A methionine in a loop, with a proline just before it, marks this site on a nuclear transport factor 2 family protein from Nocardioidaceae. The site also takes in a helix, several strands and a loop near the end of the chain. The binder is a helical minibinder of 94 residues. Every structure and binding effect described here is a computational prediction, not a measurement.

Target sequence: MTDIEALTARLQRLEDIEAARNMHHVYAEILEEPNAKTVGQLFADDGVLRTPMGDFVGRDDIEGFYAMAFEADTSVKQHLIVNPKVISAEPGLVRLQSYFLYLGRGDDASVIGWGTYDDLIDVSGPDPLFREKTIGIIVGTTLEAGWKKVVQ

Starting binder: DREDDDRDDRRILLQALFFLFQHAPNNEDLRSQLFAVFKILRRGDEESFREAIRRMMRVADEFADDDEDLSDDEREEIDEARRRLRRIERRRER

Backbone model:
Amino acid sequence: MTDIEALTARLQRLEDIEAARNMHHVYAEILEEPNAKTVGQLFADDGVLRTPMGDFVGRDDIEGFYAMAFEADTSVKQHLIVNPKVISAEPGLVRLQSYFLYLGRGDDASVIGWGTYDDLIDVSGPDPLFREKTIGIIVGTTLEAGWKKVVQ
Amino acid sequence: DREDDDRDDRRILLQALFFLFQHAPNNEDLRSQLFAVFKILRRGDEESFREAIRRMMRVADEFADDDEDLSDDEREEIDEARRRLRRIERRRER
Repeated sequence: MTDIEALTARLQRLEDIEAARNMHHVYAEILEEPNAKTVGQLFADDGVLRTPMGDFVGRDDIEGFYAMAFEADTSVKQHLIVNPKVISAEPGLVRLQSYFLYLGRGDDASVIGWGTYDDLIDVSGPDPLFREKTIGIIVGTTLEAGWKKVVQ
Repeated sequence: DREDDDRDDRRILLQALFFLFQHAPNNEDLRSQLFAVFKILRRGDEESFREAIRRMMRVADEFADDDEDLSDDEREEIDEARRRLRRIERRRER
């Protein structure tokens, strides 16, 4: 039997991890009806988004990225965020690494791709917030093209 | 309509920007130039848009360097992006 402090710490850790995992569901849902301001509100005021294009610091920069990304690609996409691994869980602060899969329908082609998220999530407040989100896109293609190599 | 054309032009520029990022070499200078274009585009005014086009064309020219490890297909896609950007630039100068 552990003392009350040890049990409280274990419960807090589990609650923090569950809140962080739920953030993936919230994020994916928002991407189904893309709105840059709504996505930006998932980040802390001084949050950081790291992408292959570069880093965006603060909500205004982050909203700018999502607004331009949504403008560039108007296909309807479904994001599936899977296999979250807890990298660290300090009181109120959880780091998760995960994969994502997206499936989309465009005017001319169906799209598919997958990549990675590395998320540092502040769960100390009433609603979780991304402190840092790192997005990797490992592969992306259309269903027509597939991941084929150059033809012989 | 001018408003539809402007929206299409901006979308084309953004598509070219994301395309060049996907095909950027491991050259921090070129990536930094592309990121600068992204930041210029957030300003949203016509002068910034024209500057973004000019910078994008310069970056695309640097991608055409024979020392780049680019396939023939990748090179043709870059040339197509350059052609689209030139059409936008000419249209907006009128």

The loop methionine is the target's M53. At the start, the binder's first helix covers it with L17, F18 and F21, while L14 and F18 lie along the target helix bearing M68 and A72. From the binder's second helix, F35 and F38 meet the target's F56. Binder R10 and R42 form salt bridges with target E71 and D61, respectively. Edits are always to the binder, and the partners they contact belong to the target.

Trial 1 makes F21->L/Q22->G/F38->L/I78->L, and predicted binding goes down sharply. Before the edits, F21 rests on M53, and F38 sits among M53, F56, F65 and M68; Q22 and I78 have no lasting partner. The variant has no reliable placement on the target, so there are no new contacts to read, and no edit can be singled out.

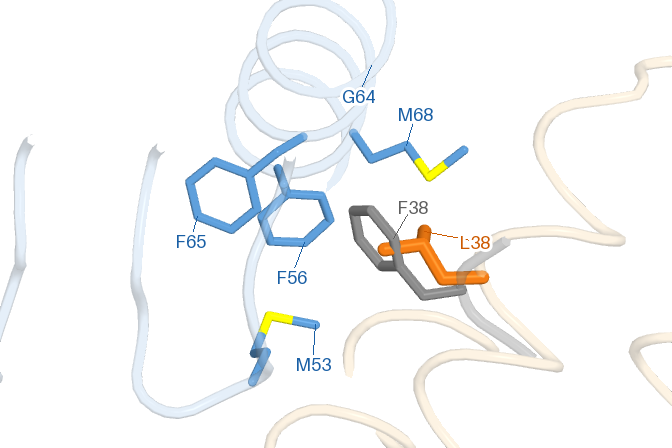
F38->L, laid onto the earlier pose, is shown near M53, F56, F65 and M68, with the old side chain gray, the new one orange and target residues blue. Only one of the repeated predictions is pictured each time, with dashes for its possible hydrogen bonds; the text counts only contacts that most of the models share.

In trial 2, N27->D/R31->P reduces predicted binding relative to the best design so far, still the starting binder. Loop position 27 stays clear of the target, and position 31, in the second helix, only grazes P52 and M53 as either residue. The contacts do not explain the loss.

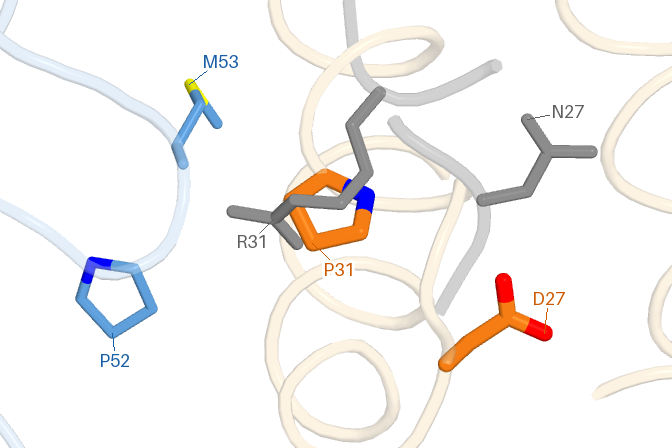
R31->P and N27->D are shown with target P52 and M53.

Trial 3, Q22->N/N26->E, is neither a gain nor a loss in predicted binding. These positions, late in the first helix and in the following loop, have no steady partner before or after, which fits a tie. The starting binder stays.

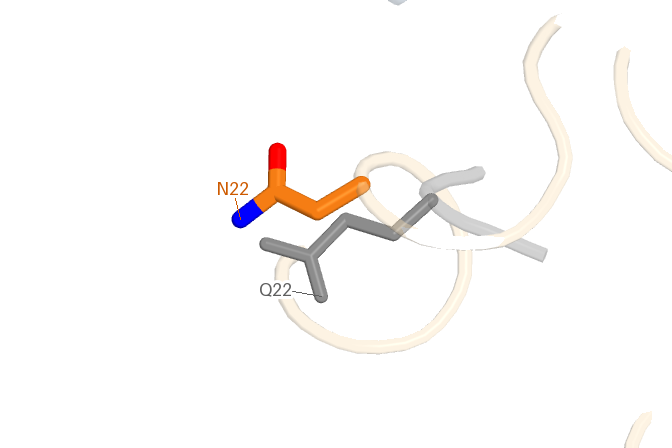
Q22->N is shown, with no target residue close enough to draw.

In trial 4, R10->H/Q15->V/F18->Y/F38->I likely loses on predicted binding by a wide margin. The edits replace the arginine paired with E71, the glutamine that hydrogen bonds to the A72 backbone, and both phenylalanines beside F65. No dependable complex emerges. Valine cannot make that hydrogen bond, and tyrosine brings a hydroxyl to a nonpolar patch, so several causes are plausible.

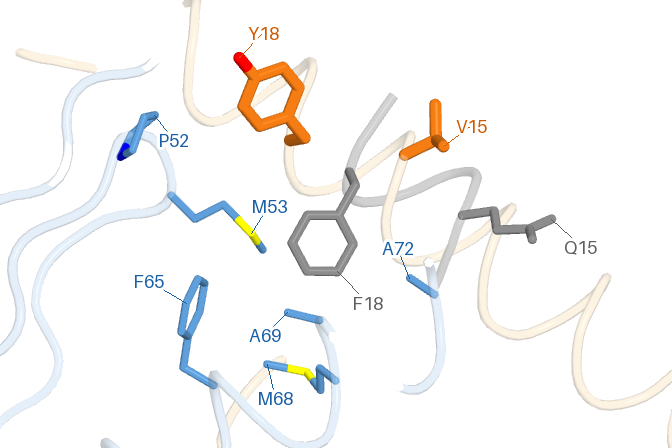
F18->Y and Q15->V are shown near target M53, F65, M68, A69 and A72.

In trial 5, R11->E/L14->Y/F35->V/F38->S presumably leaves the binder far inferior in modelled binding, and its position on the target becomes uncertain. Originally R11 and L14 lie against A72, while F35 and F38 cover F56. Shrinking both rings, one to a polar serine, may leave too little hydrophobic surface on the second helix.

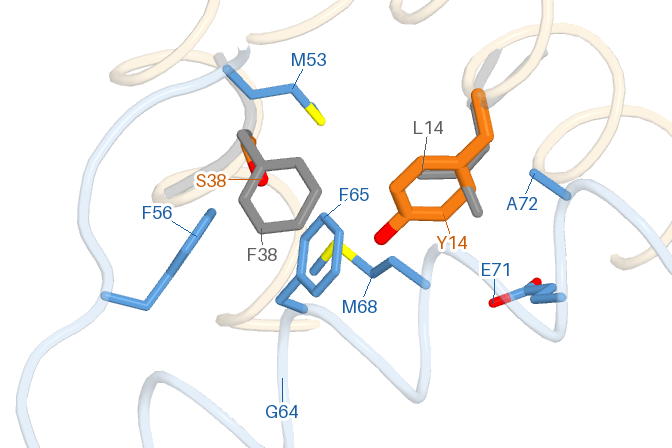
F38->S and L14->Y are laid onto the earlier pose near target F56, M68, E71 and A72.

In trial 6, F21->L/Q22->N/R31->P/F35->G makes for a better predicted binder. L21 keeps M53 and also reaches I137, N22 makes a backbone-to-backbone hydrogen bond with G140, and P31 settles against P52. G35 gives up G54 and F56 and just brushes M53. Elsewhere, binder H23 gains a hydrogen bond to T141 and binder D67 a salt bridge with K148, although F18 loses M68.

The wider interface probably explains the gain. Notice that three of these edits have already appeared in trials that tied or lost, so context matters. All four are carried forward.

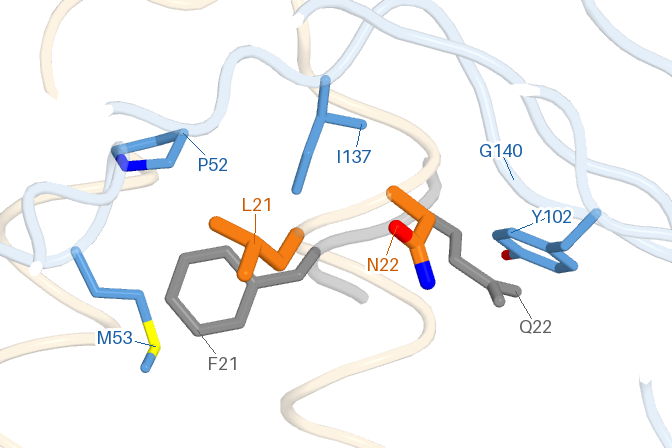
F21->L and Q22->N are shown near target P52, M53, I137 and G140, with the old binder laid onto the new pose.

With Q15->R/L34->Y/G35->A/E74->Q in trial 7, predicted binding falls steeply from that new level, and no trustworthy pose remains. In the best design so far, Q15 holds the A72 backbone, L34 and G35 lie by M53, and E74, in the fourth helix, meets A145, W147 and the K148 backbone. Larger residues may crowd M53, but the other edits could matter as much.

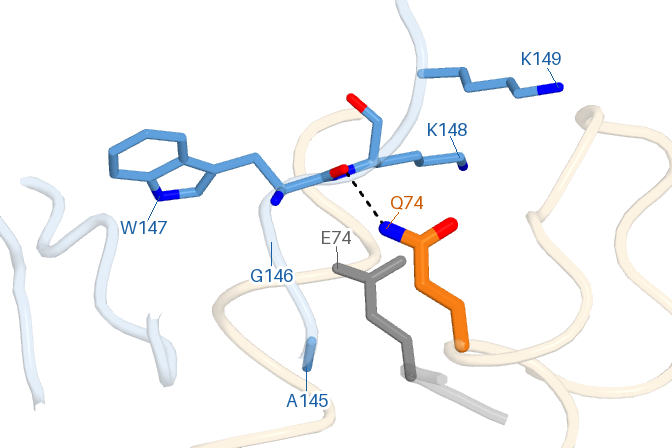
E74->Q is shown beside the target loop from A145 to K149.

Trial 8, R10->H/F18->M/S32->N/E77->D, greatly reduces predicted binding. Beforehand, R10 pairs with E71, F18 lies on F65, A69 and A72, S32 skims P52, and E77 hydrogen bonds to T142. The variant cannot be placed with confidence. Histidine is shorter than arginine and mostly neutral, so it is probably a poor partner for E71.

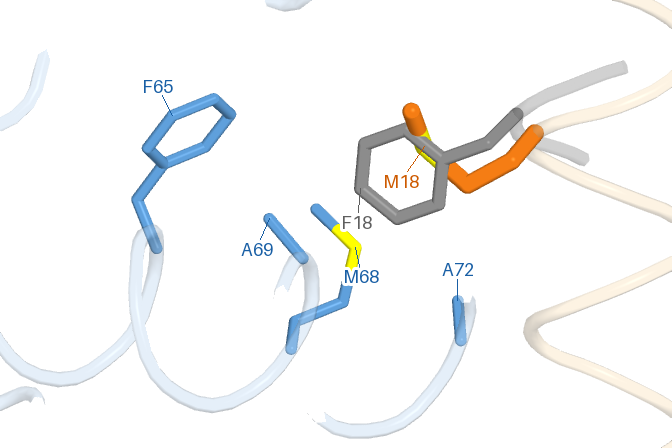
F18->M is shown with target F65, M68, A69 and A72.

Trial 9, L14->Y/Q15->H/F18->I/H23->Q, is a long step backward in predicted binding. Three edits change the face that the first helix presents to A72 and its neighbors, and the fourth replaces the histidine bonded to T141. With no credible complex to inspect, we can only suspect that both patches suffer.

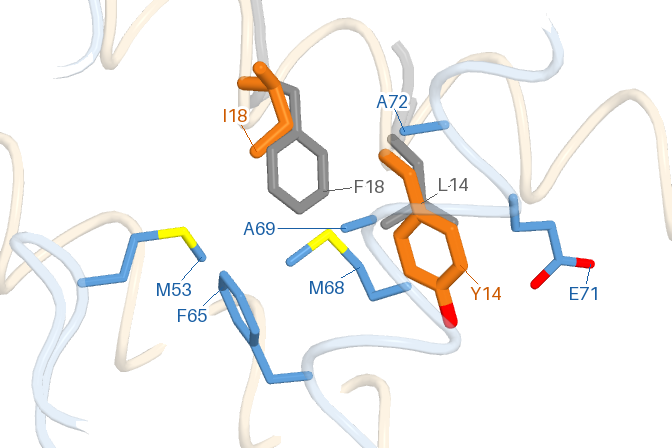
F18->I and L14->Y are shown near target M53, F65, M68, E71 and A72.

In trial 10, F38->L/K39->R/S71->T/D73->G likely wins on predicted binding against the best design so far. L38 keeps F56 and M68 but lets go of M53 and F65, and position 39 stays unengaged. Where serine only skimmed A145, the binder's loop residue T71 hydrogen bonds to its backbone and leans on W147, while G73 eases away from A145. Binder F18 regains M68, L41 loses it, and E74 adds G146.

Threonine offers both a hydroxyl and a methyl group, which may suit a loop presenting backbone next to an aromatic ring. Its share is not isolated, and all four edits are kept.

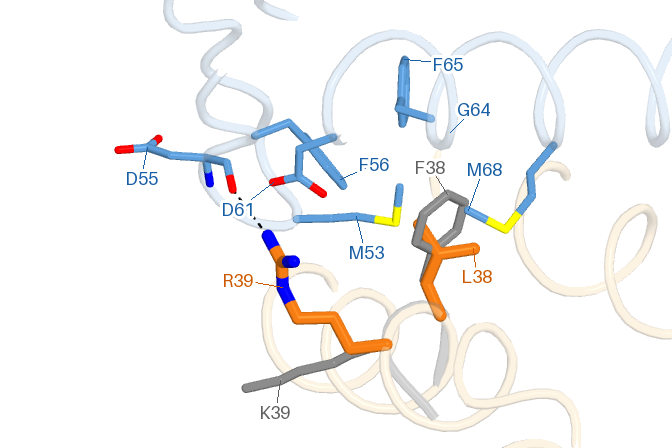
F38->L and K39->R are shown near target M53, F56, D61, F65 and M68.

In trial 11, Q15->H/L17->I/L34->D/L38->V presumably makes the binder far inferior in modelled binding. H15 slips back from A72, I17 hardly reaches M53, and D34 leaves M53 for a faint touch on G54. V38 retains F56 and M68, but binder L21 loses I137 and P31 loses P52. Stripping the nonpolar cover from M53 and putting a charge nearby is a likely cause.

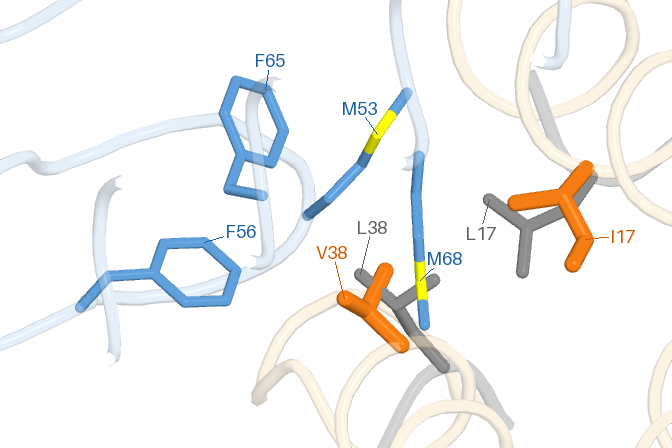
L38->V and L17->I are shown with target M53, F56, F65 and M68.

In trial 12, D4->A/L14->Y/N26->D/E74->N makes for a worse predicted binder. Position 4 stays out of contact, D26 comes just within reach of K148, and Y14 keeps leucine's partners, M68, E71 and A72. N74 trades glutamate's hold on A145 through K148 for a hydrogen bond to the G146 backbone. Smaller shifts go both ways: binder N22 gains Y102, while P25 loses I137. The weaker grip on the target loop may account for the drop.

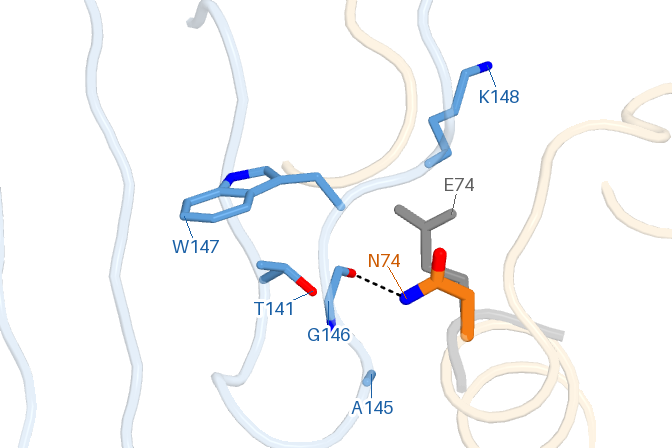
E74->N is shown with target T141, A145, G146, W147 and K148.

Trial 13 makes P25->Q/P31->V, and predicted binding drops a long way. Q25 keeps I137 but loses I138, and V31 still meets P52. Nearby, binder N22 loses its backbone bond to G140, and H23 no longer rests against T141. Proline restricts the backbone, so one or both may help hold the turn between the first two helices in position.

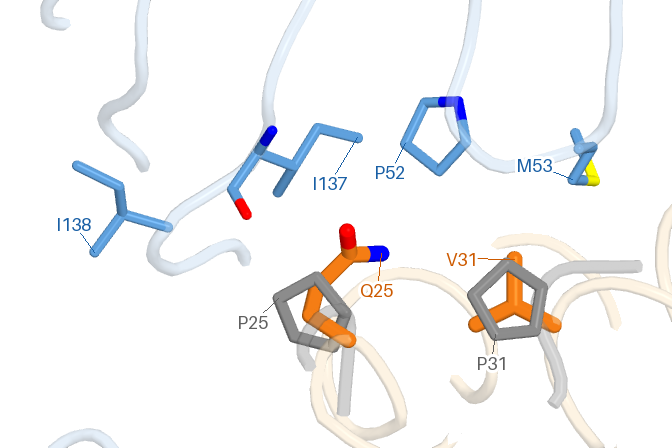
P25->Q and P31->V are shown with target P52, M53, I137 and I138.

In trial 14, D8->R/L30->I improves predicted binding. Neither position, in the first and second helix respectively, has steady contact with the target before or after, so the contacts offer no explanation. An effect on overall charge or the binder's own fold is possible. Both edits join the best design so far.

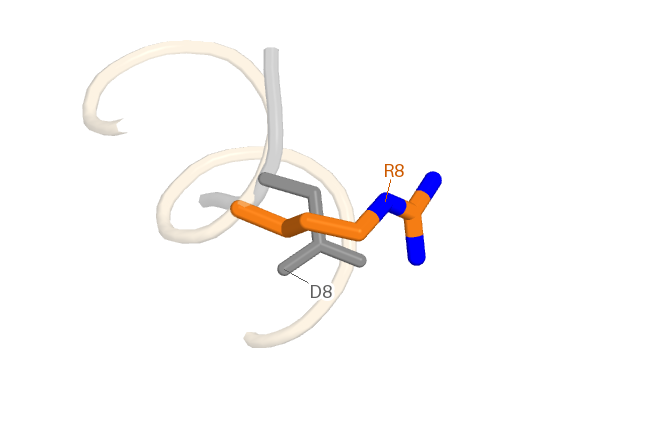
D8->R is shown, with no target residue near enough to draw.

Trial 15, F18->M/H23->N, is a major setback for predicted binding. F18 spans M53, F65, M68, A69 and A72, whereas M18 keeps only M68 and A72. H23 hydrogen bonds to G140 and T141, whereas N23 merely grazes G140 and K148. The bonds from Q15 to A72 and from N22 to G140 also disappear. A flexible methionine seems unable to replace the broad ring, and asparagine may be too short, though the two effects cannot be separated.

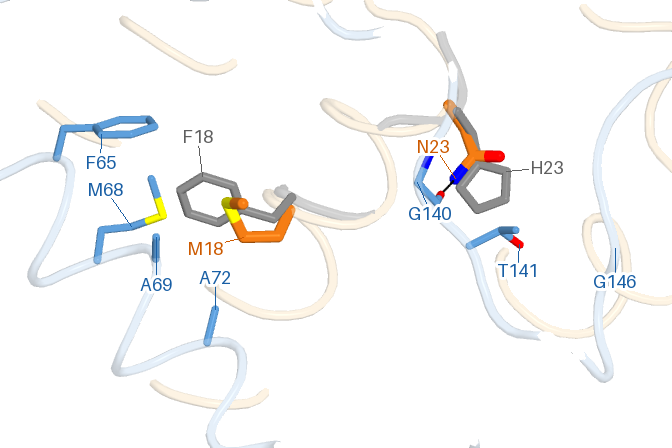
F18->M and H23->N are shown near target F65, M68, A72, G140 and T141.

In trial 16, R11->G/E74->D likely loses on predicted binding. Position 11 is marginal to the interface either way, though glycine may loosen the first helix. D74 keeps the charge but loses the backbone bond to A145 and close contact with G146 and W147. Binder T71 also leaves W147, and Q15 loses its bond to A72. Charge alone appears insufficient at position 74.

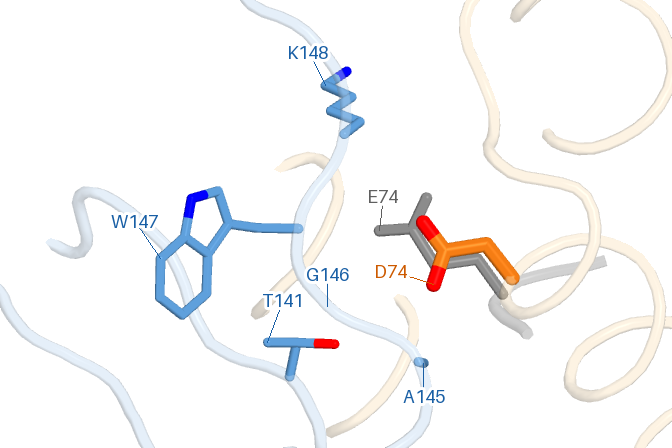
E74->D is shown with target T141, A145, G146, W147 and K148.

In trial 17, R10->M/F18->R/N22->S/P31->R presumably leaves the binder far inferior in modelled binding, with no settled pose. The edits remove the charge paired with E71, alter the residue against G140, and put arginines where F18 fills a nonpolar patch and P31 meets P52. Burying a charge at position 18 is probably especially costly.

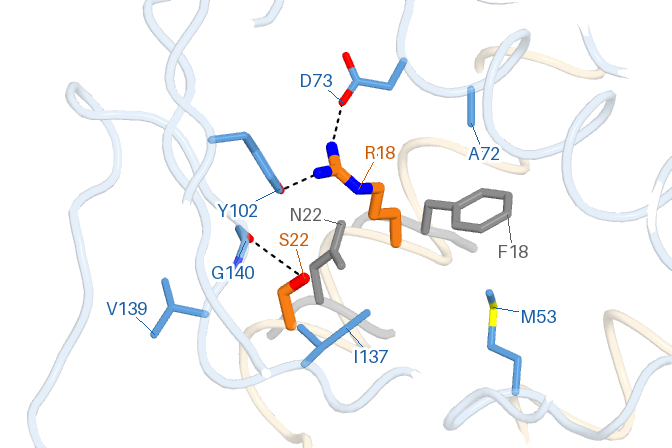
F18->R and N22->S are shown near target M53, A72, Y102, I137 and G140.

In trial 18, L14->R/P31->F/L38->I/E74->N makes for a much worse predicted binder. The original residues meet M68 and A72, P52, F56 and the loop around W147, in that order. The variant has no reliable binding position, and disturbing so many patches at once leaves the cause open.

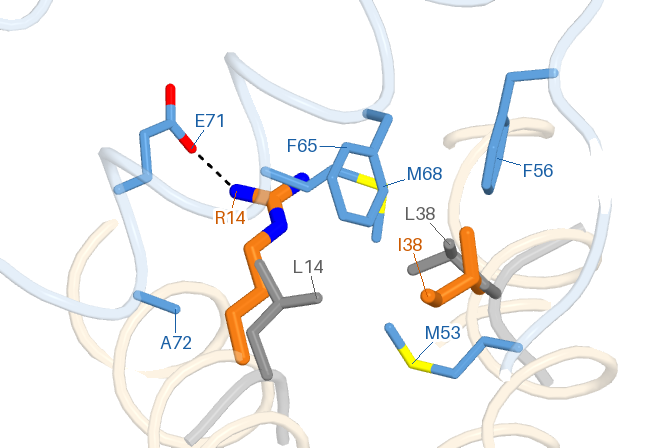
L38->I and L14->R are shown near target M53, F56, M68, E71 and A72.

The best design overall comes from trial 14 and carries D8->R/F21->L/Q22->N/L30->I/R31->P/F35->G/F38->L/K39->R/S71->T/D73->G. Its predicted binding is far better than that of the starting binder, and its interface is modelled with confidence.

Final binder: DREDDDRRDRRILLQALFFLLNHAPNNEDIPSQLGAVLRILRRGDEESFREAIRRMMRVADEFADDDEDLTDGEREEIDEARRRLRRIERRRER

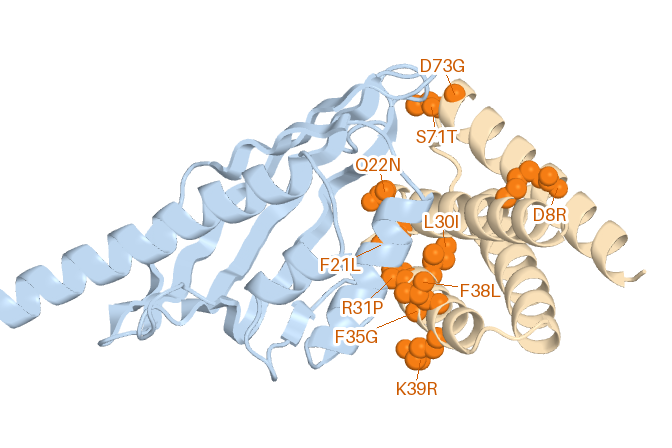
The final complex shows the target in pale blue and the binder in pale orange, with side chains that differ from the start as orange spheres.

For this target, the predictions favor a hydrophobic center, although the evidence for each position comes from combined edits. The binder's F18 lies between target M53 and the helix bearing F65, M68 and A72, and every variant replacing it fares far worse. Leucines at binder positions 14, 17, 21, 34 and 38 complete the cover over M53, F56 and M68, while P25 and P31 meet I137 and P52.

Around that center, the predictions favor polar side chains with enough reach: binder R10 and R42 for target E71 and D61, Q15 for the A72 backbone, and H23 for T141, with N22 bonding backbone to backbone with G140. Binder D67, T71 and E74 hold the target loop from A145 to K148. The changes to avoid, by these predictions, are putting charge into the nonpolar center, replacing F18 or the two prolines, and shortening the side chains at 23 and 74.